What a nanobody needs to hold a DUF4253 domain: a walk through the trials

The target is a DUF4253 domain-containing protein from Spirosoma, and the binder is a nanobody; residues are numbered sequentially along each chain.

Target sequence: MVYCREIYFESYPPSIEKIVERVGQRTGIKVTYLADKWLLTNPANIADFFSLYPDEANTITLLNEGEVTDLLRATLYTLLEMGGYYSEWTC
Starting nanobody: QVQLAESGGGLVQPGGSLRLSCSASGGTDDLLNEGWYRQAPGKQRELVASIVNLFPSTTNYADSVKGRFTISRDNVEKRVYLEMNNLKPEDTAVYYCNAVDVFGQYWGQGTQVTVSS

Predicted structure:
């Protein structure tokens, strides 16, 4: 099952590096990432992964092909705390 | 499933105040975020204010309402409020309560706010 969320920001969104840093601080998980799409993973739980990338129009897109887990929840909280909000649109 | 209901809209003169309320019921313990959006005729729905469902909570505001509007949440009663002060004609819109969990988002029916002399 593919799960997708678009998180909008009023101003320029935070960098993926900053988001990952905050998620790591919140969870204690040593997240890893690849290339220009950030695949966030939890070494202690292989079902706990998703990609996170900047998109057009001040958007950060979260794409999850795994289970909805603590890492995904923590990342959504982090984006919202940084000024993100949901749109009416779904991917 | 979360169900949202707005109240407190109405007609007010410029410079006036209103307080919107949104009640939430159903699976509200898993909400990540709650907020208020508005839509004027012929325009897209836009964010007004949001509050993250964590302690301590983080609030966010559209630039057009900063300093005039205040969002707050009563965690015991599962209510979200929008206190709107110094209202202007451009604040005229239908205001929608919004809530978000990991699975999706939920909307109320909307409440009309009209600011006119």
């Amino acid at each position: 099952m593919v799960y997708c969320r678009e998180i909008y920001f009023e101003s320029y969104p935070p960098s993926i590096e900053k988001i990952v840093e905050r998620v790591g601080q919140r969870t204690g998980i040593k997240v890893t990432y690849l290339a220009d799409k950030w695949l966030l993973t939890n070494p202690a739980n292989i079902a706990d992964f998703f990609s996170l990338y900047p998109d057009e129009a001040n958007t950060i897109t979260l794409l999850n092909e795994g289970e909805v887990t603590d890492l995904l929840r923590a990342t959504l909280y982090t984006l919202l705390e940084m000024g993100g909000y949901y749109s009416e649109w779904t991917c | 499933q979360v169900q949202l209901a707005e109240s407190g809209g109405g007609l007010v003169q410029p410079g006036g105040s209103l307080r919107l309320s949104c009640s939430a019921s159903g699976g509200t313990d898993d909400l990540l975020n709650e907020g208020w959006y508005r839509q004027a005729p012929g325009k897209q729905r836009e964010l007004v204010a949001s509050i993250v469902n964590l302690f301590p909570s983080t609030t966010n505001y559209a630039d057009s309402v900063k300093g005039r509007f205040t969002i707050s949440r009563d965690n015991v009663e599962k209510r979200v409020y929008l206190e709107m002060n110094n209202l202007k004609p451009e604040d005229t819109a239908v205001y929608y309560c919004n809530a978000v969990d990991v699975f999706g988002q939920y909307w109320g029916q909307g409440t009309q706010v009209t600011v006119s002399s």

All the structures and outcomes here were computed, not measured, so real binding could turn out differently in an experiment.

Trial one made a single substitution, Leu31Phe, in the nanobody's first binding loop (CDR1). Leu31 sat at the edge of the interface, with only marginal contact to the target's Tyr77. Measured against the starting design, the variant was computed to be unfavorable, so the start remained the baseline. The model could not place Phe31 reliably against the target, so there are no new contacts to read. The larger aromatic ring may simply have found no good surface at this edge.

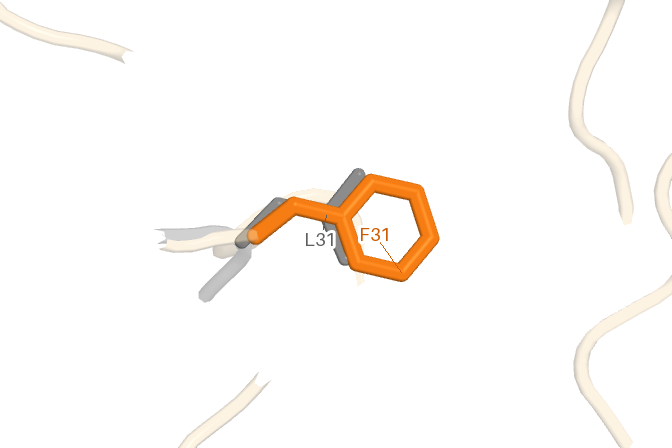
Close-up of Leu31Phe, with the old side chain in gray and the new one in orange; target residues would be blue, but none is close enough to be drawn. These views use one predicted model apiece and draw its polar contacts as dashes; a bond that most other predictions lack is treated as absent in the text.

Trial two moved to the second binding loop (CDR2) with Leu54Trp/Pro56Arg. Leu54 packed against the target's Tyr77, on a helix, while Pro56 had no steady partner. The pair was computed to be favorable, and it became the new baseline. Trp54 now lay against a whole patch of target helix: Arg26, Ala74, Tyr77, Thr78 and Glu81. Arg56 ended up near the target's Arg26, a pairing of like charges that should not help by itself. Nearby, Phe55 began to pack on Arg26, and the backbone of Leu31 formed a hydrogen bond with Tyr77. The broad surface of tryptophan is the likelier source of the predicted gain, though the two substitutions were not separated here.

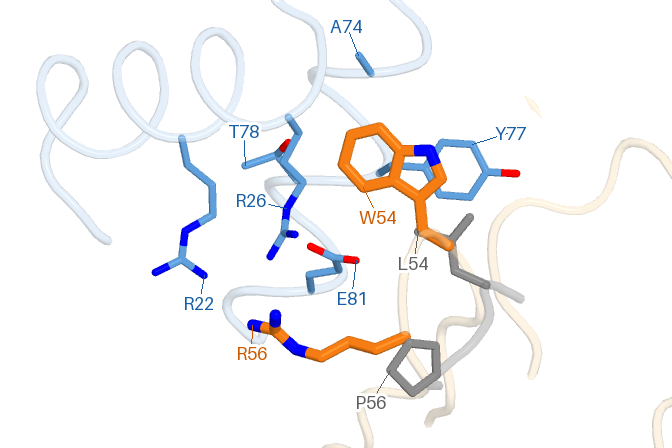
Close-up of Leu54Trp/Pro56Arg with the target's Arg22, Arg26, Ala74, Tyr77, Thr78 and Glu81.

Trial three tested Trp54Leu/Phe55Tyr on that new baseline. Trp54 covered the five-residue patch just described, and its neighbor Phe55 rested on the target's Arg26. Against the baseline, the double variant ranked worse in the predictions and was not carried forward. Neither new side chain could be positioned with confidence. Leucine is much smaller than tryptophan and would cover less of the helix, which may account for some of the loss, but tyrosine at 55 could have contributed too.

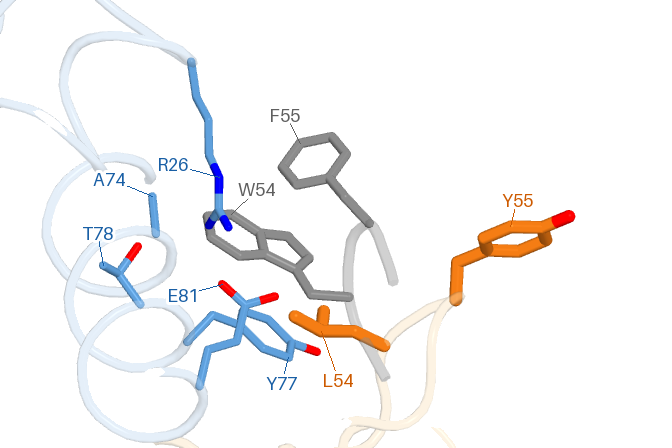
Close-up of Trp54Leu/Phe55Tyr with the target's Arg26, Ala74, Tyr77, Thr78 and Glu81.

Trial four stayed in the second loop with Val52Thr/Thr58Ile. Val52 packed on the target's Tyr77, Leu80 and Glu81, and Thr58 also packed on Glu81. This combination ranked far worse by computation, leaving the baseline unchanged. The model offered no trustworthy arrangement for either residue. One plausible reading is a polarity mismatch: threonine brings a hydroxyl to a spot beside Leu80, while isoleucine removes one from beside the charged Glu81. The trial cannot say which mattered more.

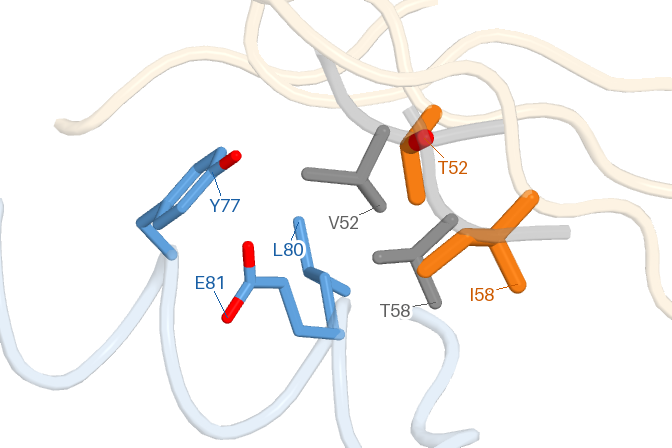
Close-up of Val52Thr/Thr58Ile with the target's Tyr77, Leu80 and Glu81.

Trial five joined two loops with Asn33Phe/Thr58Asn. Asn33, in the first loop, packed on the target's Leu80, and Thr58 packed on Glu81. The computed result was strongly unfavorable, and the baseline held. Again there was no dependable placement from which to read new contacts. Phenylalanine is considerably bulkier than asparagine, so crowding at position 33 is a reasonable suspicion, but the change at 58 came along with it.

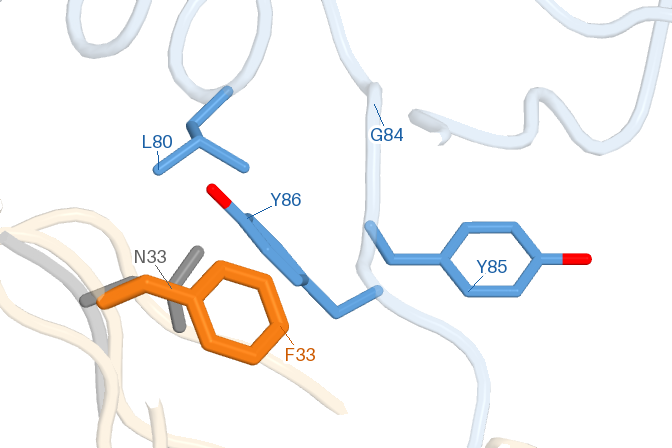
Close-up of Asn33Phe, one of the two substitutions, with the target's Leu80, Gly84, Tyr85 and Tyr86.

Trial six made one substitution, Phe55Arg, where the phenylalanine ring packed on the target's Arg26. The variant was predicted to rank worse than the baseline, which therefore stayed in place. Where Arg55 would settle remained unclear in the model. The chemistry suggests a reason: a positive side chain replaced an aromatic one right beside a positively charged target residue.

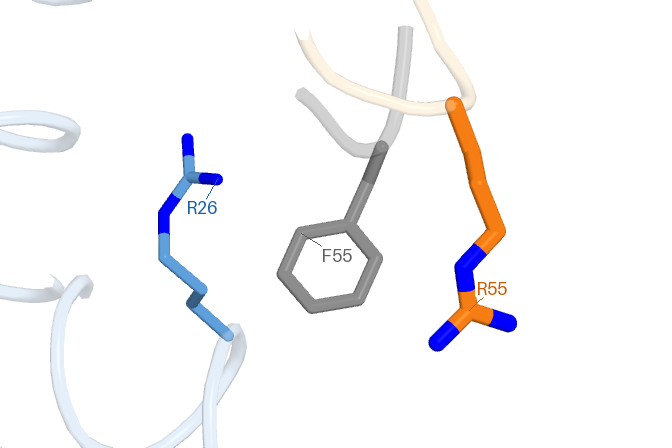
Close-up of Phe55Arg with the target's Arg26.

Trial seven combined Asn33Tyr/Thr58Glu. As before, the residues being replaced packed on the target's Leu80 and Glu81 respectively. The pair came out far worse than the baseline in the calculations and was dropped. Neither replacement had a pose worth interpreting. There are two candidate problems, a bulky ring at 33 and a negative charge at 58 facing the negative Glu81, and this trial alone does not divide the blame.

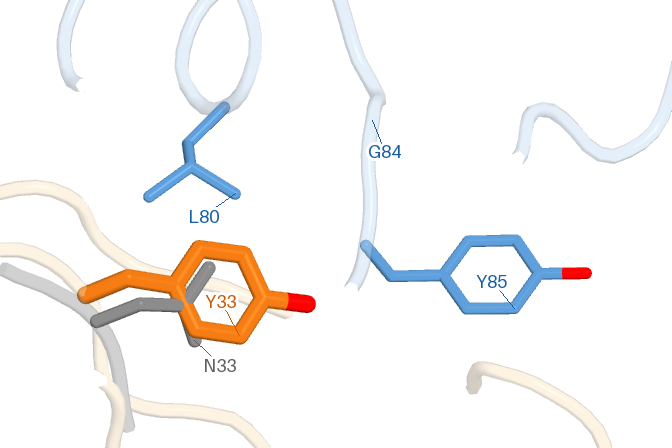
Close-up of Asn33Tyr, one of the two substitutions, with the target's Leu80, Gly84 and Tyr85.

Trial eight returned to the second loop with Trp54Leu/Arg56Gly. Trp54 packed across Arg26, Ala74, Tyr77, Thr78 and Glu81, whereas Arg56 merely sat near the like-charged Arg26. Relative to the baseline, the variant was computed to be highly unfavorable, and it went no further. No reliable contacts emerged for Leu54 or Gly56. Losing tryptophan's large surface is a likely contributor, but glycine, which can loosen a loop, was introduced at the same time.

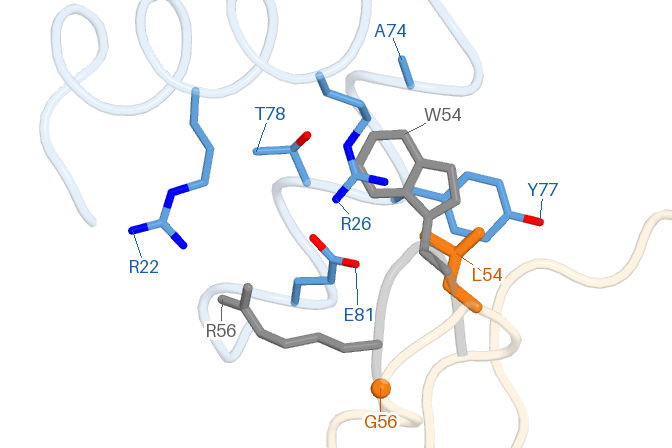
Close-up of Trp54Leu/Arg56Gly with the target's Arg22, Arg26, Ala74, Tyr77, Thr78 and Glu81.

Trial nine paired Leu31Arg/Phe103Leu, spanning the first and third loops. Leu31 contributed a backbone hydrogen bond to the target's Tyr77, and Phe103, in the third loop (CDR3), contributed one to Arg5 on a target strand. The outcome was again predicted to be far worse, so the baseline survived. The model did not settle on a believable position for either new residue. Leucine lacks the aromatic ring of phenylalanine, which may matter at 103, but the added charge at 31 is an equally open possibility.

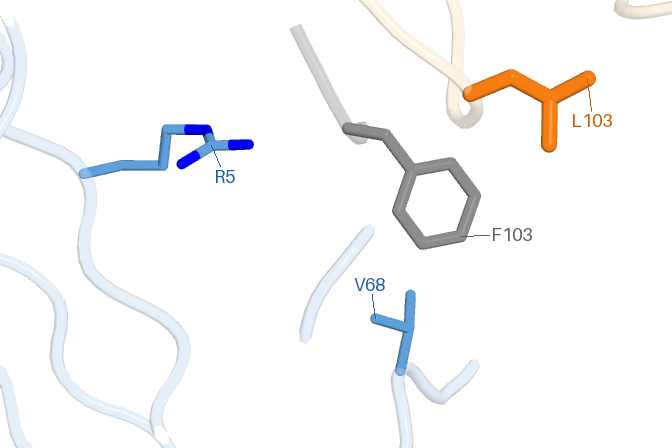
Close-up of Phe103Leu, one of the two substitutions, laid onto the earlier design's pose, with the target's Arg5 and Val68.

Trial ten took Asn33Tyr by itself. Asn33 was still packed on the target's Leu80. The single substitution ranked far worse in the predictions, and the baseline did not move. Its placement was too uncertain to yield contacts. This does clarify trial seven: tyrosine at 33 is enough on its own to produce a large predicted loss, whatever glutamate at 58 might add. Excess bulk next to Leu80 remains the simplest inference.

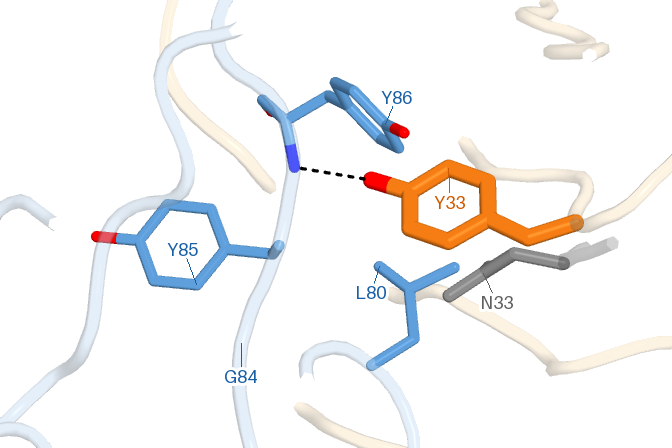
Close-up of Asn33Tyr with the target's Leu80, Gly84, Tyr85 and Tyr86.

Trial eleven substituted Arg56Trp. Arg56 had no attractive partner, only the nearby like charge of the target's Arg26. This time the variant was computed to be about even with the baseline, which kept its arginine. Trp56 did pack on Arg26, and the nanobody's framework residue Tyr37 gained contact with the target's Tyr85. Against that, the backbone hydrogen bond from Leu31 to Tyr77 disappeared. The gains and the loss may roughly offset each other.

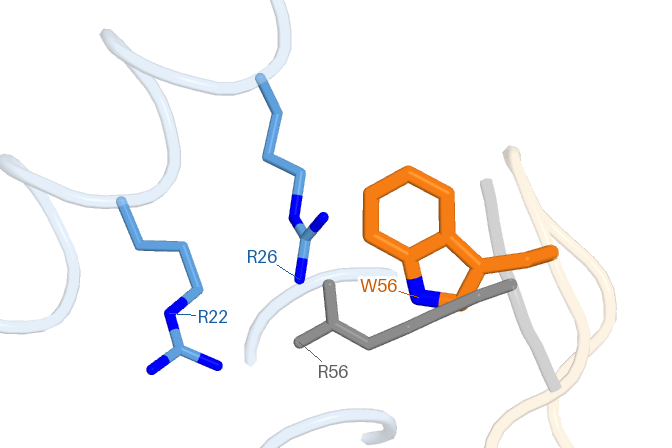
Close-up of Arg56Trp with the target's Arg22 and Arg26.

Trial twelve isolated Phe55Tyr, at the position where the phenylalanine packed on Arg26. The substitution was predicted to be far worse than the baseline and was set aside. The model gave no firm location for Tyr55. The two side chains differ by only a hydroxyl group, so that added polar group may be poorly accommodated here. The result also shows that tyrosine at 55 could have been harmful in trial three.

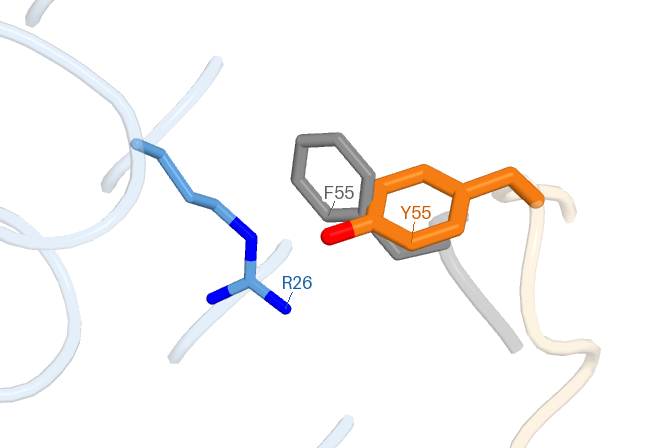
Close-up of Phe55Tyr with the target's Arg26.

Trial thirteen tried Leu32Tyr/Val52Arg. Leu32, in the first loop, packed on the target's Leu76, Tyr77 and Leu80, and Val52 packed on Tyr77, Leu80 and Glu81. In the computed ranking this variant fell far below the baseline, which stayed as it was. No confident arrangement was available for the new pair. Both replacements are larger and more polar than the residues they displaced, an awkward match for the leucines on this helix, though the two effects cannot be separated.

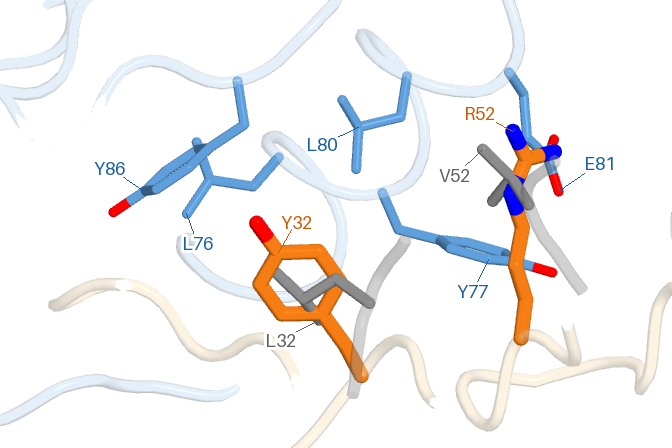
Close-up of Leu32Tyr/Val52Arg with the target's Leu76, Tyr77, Leu80, Glu81 and Tyr86.

Trial fourteen went to the third loop with Gly104Asn. Gly104 had only slight contact with the target's Arg5. The variant was computed to be favorable and replaced the baseline. Asn104 itself touched Arg5 no more than glycine had, so its own contacts do not explain the improvement. The changes appeared next to it and farther away: Phe103 now packed on the target's Tyr3, and the nanobody's Tyr37 packed on Tyr85. Perhaps asparagine, less flexible than glycine, steadies the loop.

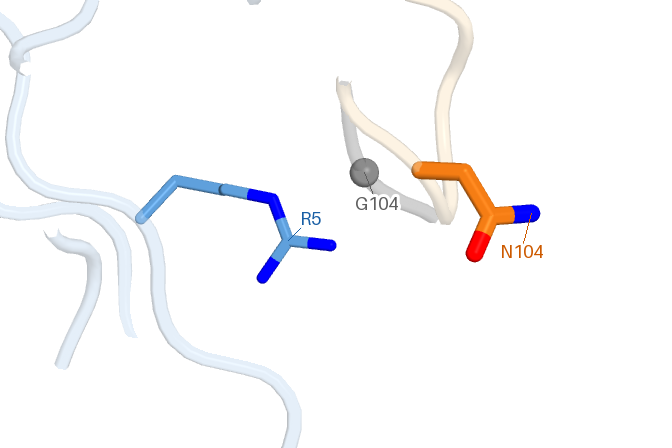
Close-up of Gly104Asn with the target's Arg5.

Trial fifteen replaced the neighboring residue, Phe103Met, on this updated baseline. Phe103 packed on the target's Tyr3 and Val68, and its backbone hydrogen-bonded to Arg5. The methionine variant ranked far worse by prediction, so the phenylalanine was retained. Here the contacts could be read: Met103 kept Tyr3 and the backbone hydrogen bond but lost Val68, and at a distance Phe55 lost its packing on Arg26. Methionine has no aromatic ring, which probably weakens the fit, although the surviving contacts make so large a drop hard to explain fully.

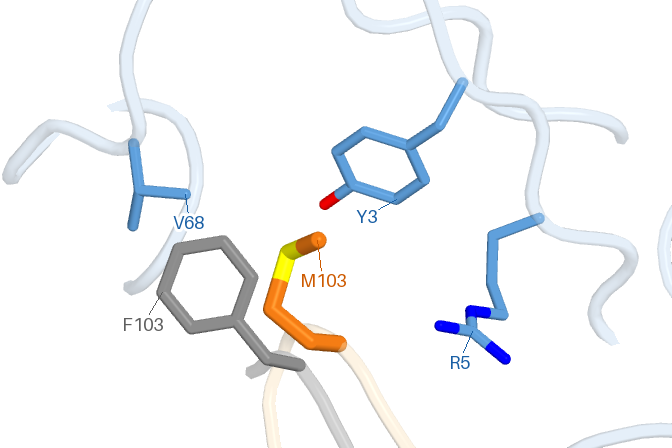
Close-up of Phe103Met with the target's Tyr3, Arg5 and Val68.

Trial sixteen came back to the first loop with Asn33Ala. Asn33 packed on the target's Leu80. The substitution was computed to be favorable, and it became the baseline. Ala33 made only light contact with Leu80, so the gain does not come from added packing. A possible reason is that alanine removes a polar group from beside a greasy leucine while taking up little room.

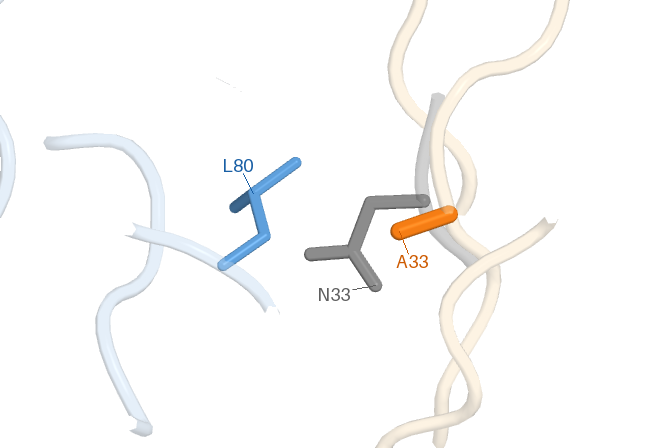
Close-up of Asn33Ala with the target's Leu80.

That was the last trial, and its variant is the overall best. It carries Asn33Ala, Leu54Trp, Pro56Arg and Gly104Asn, and it is predicted to rank far better than the starting design.

Final nanobody: QVQLAESGGGLVQPGGSLRLSCSASGGTDDLLAEGWYRQAPGKQRELVASIVNWFRSTTNYADSVKGRFTISRDNVEKRVYLEMNNLKPEDTAVYYCNAVDVFNQYWGQGTQVTVSS

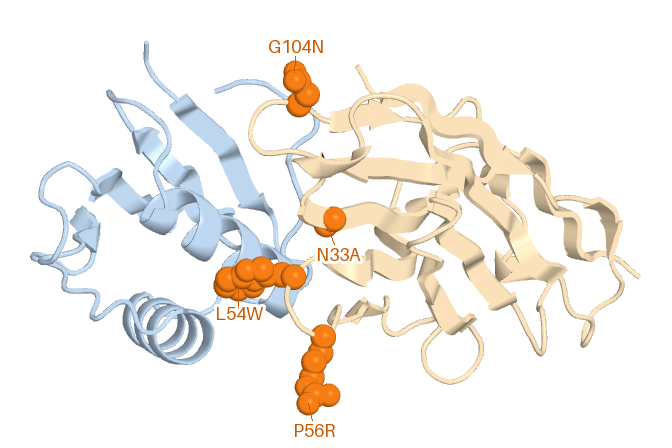
The whole final complex, with the target in pale blue, the binder in pale orange, and the side chains that differ from the start shown as orange spheres.

So what does this target want from a binder? The predictions favor a broad, largely nonpolar contact with the helix carrying Leu76, Tyr77 and Leu80, flanked by Arg26. Position 54 appears to want a large aromatic: tryptophan arrived in a favorable pair, and both pairs that removed it ranked lower, though it was never tested alone. Position 55 wants phenylalanine specifically, since arginine and tyrosine each lost ground as single substitutions. Position 56 is more forgiving, with arginine and tryptophan nearly equal.

Position 33 wants something small. Alanine was favored over asparagine, tyrosine alone was strongly disfavored, and phenylalanine fared badly in a pair. Keeping Leu32, Val52 and Thr58 is also the safer choice, but the evidence is softer, because they were changed only in combinations. At position 31, phenylalanine was unfavorable in the starting design, and arginine failed only alongside another change.

In the third loop, the predictions favor phenylalanine at 103, where methionine alone cost a great deal, and asparagine over glycine at 104, for reasons the contacts leave unclear. Some contacts were never tested but look worth preserving: the salt bridge from the nanobody's Arg45 to the target's Glu88, the side-chain hydrogen bonds from Asn60 and Gln105 to the target's backbone, and Val102, which packs on Tyr3, Val68, Arg73 and Leu76.

What to avoid follows from the same results: bulky rings at 33, a positive charge or an added hydroxyl at 55, and the loss of the aromatic ring at 103. More tentatively, avoid polar or charged replacements at 52, and do not trade away the tryptophan at 54.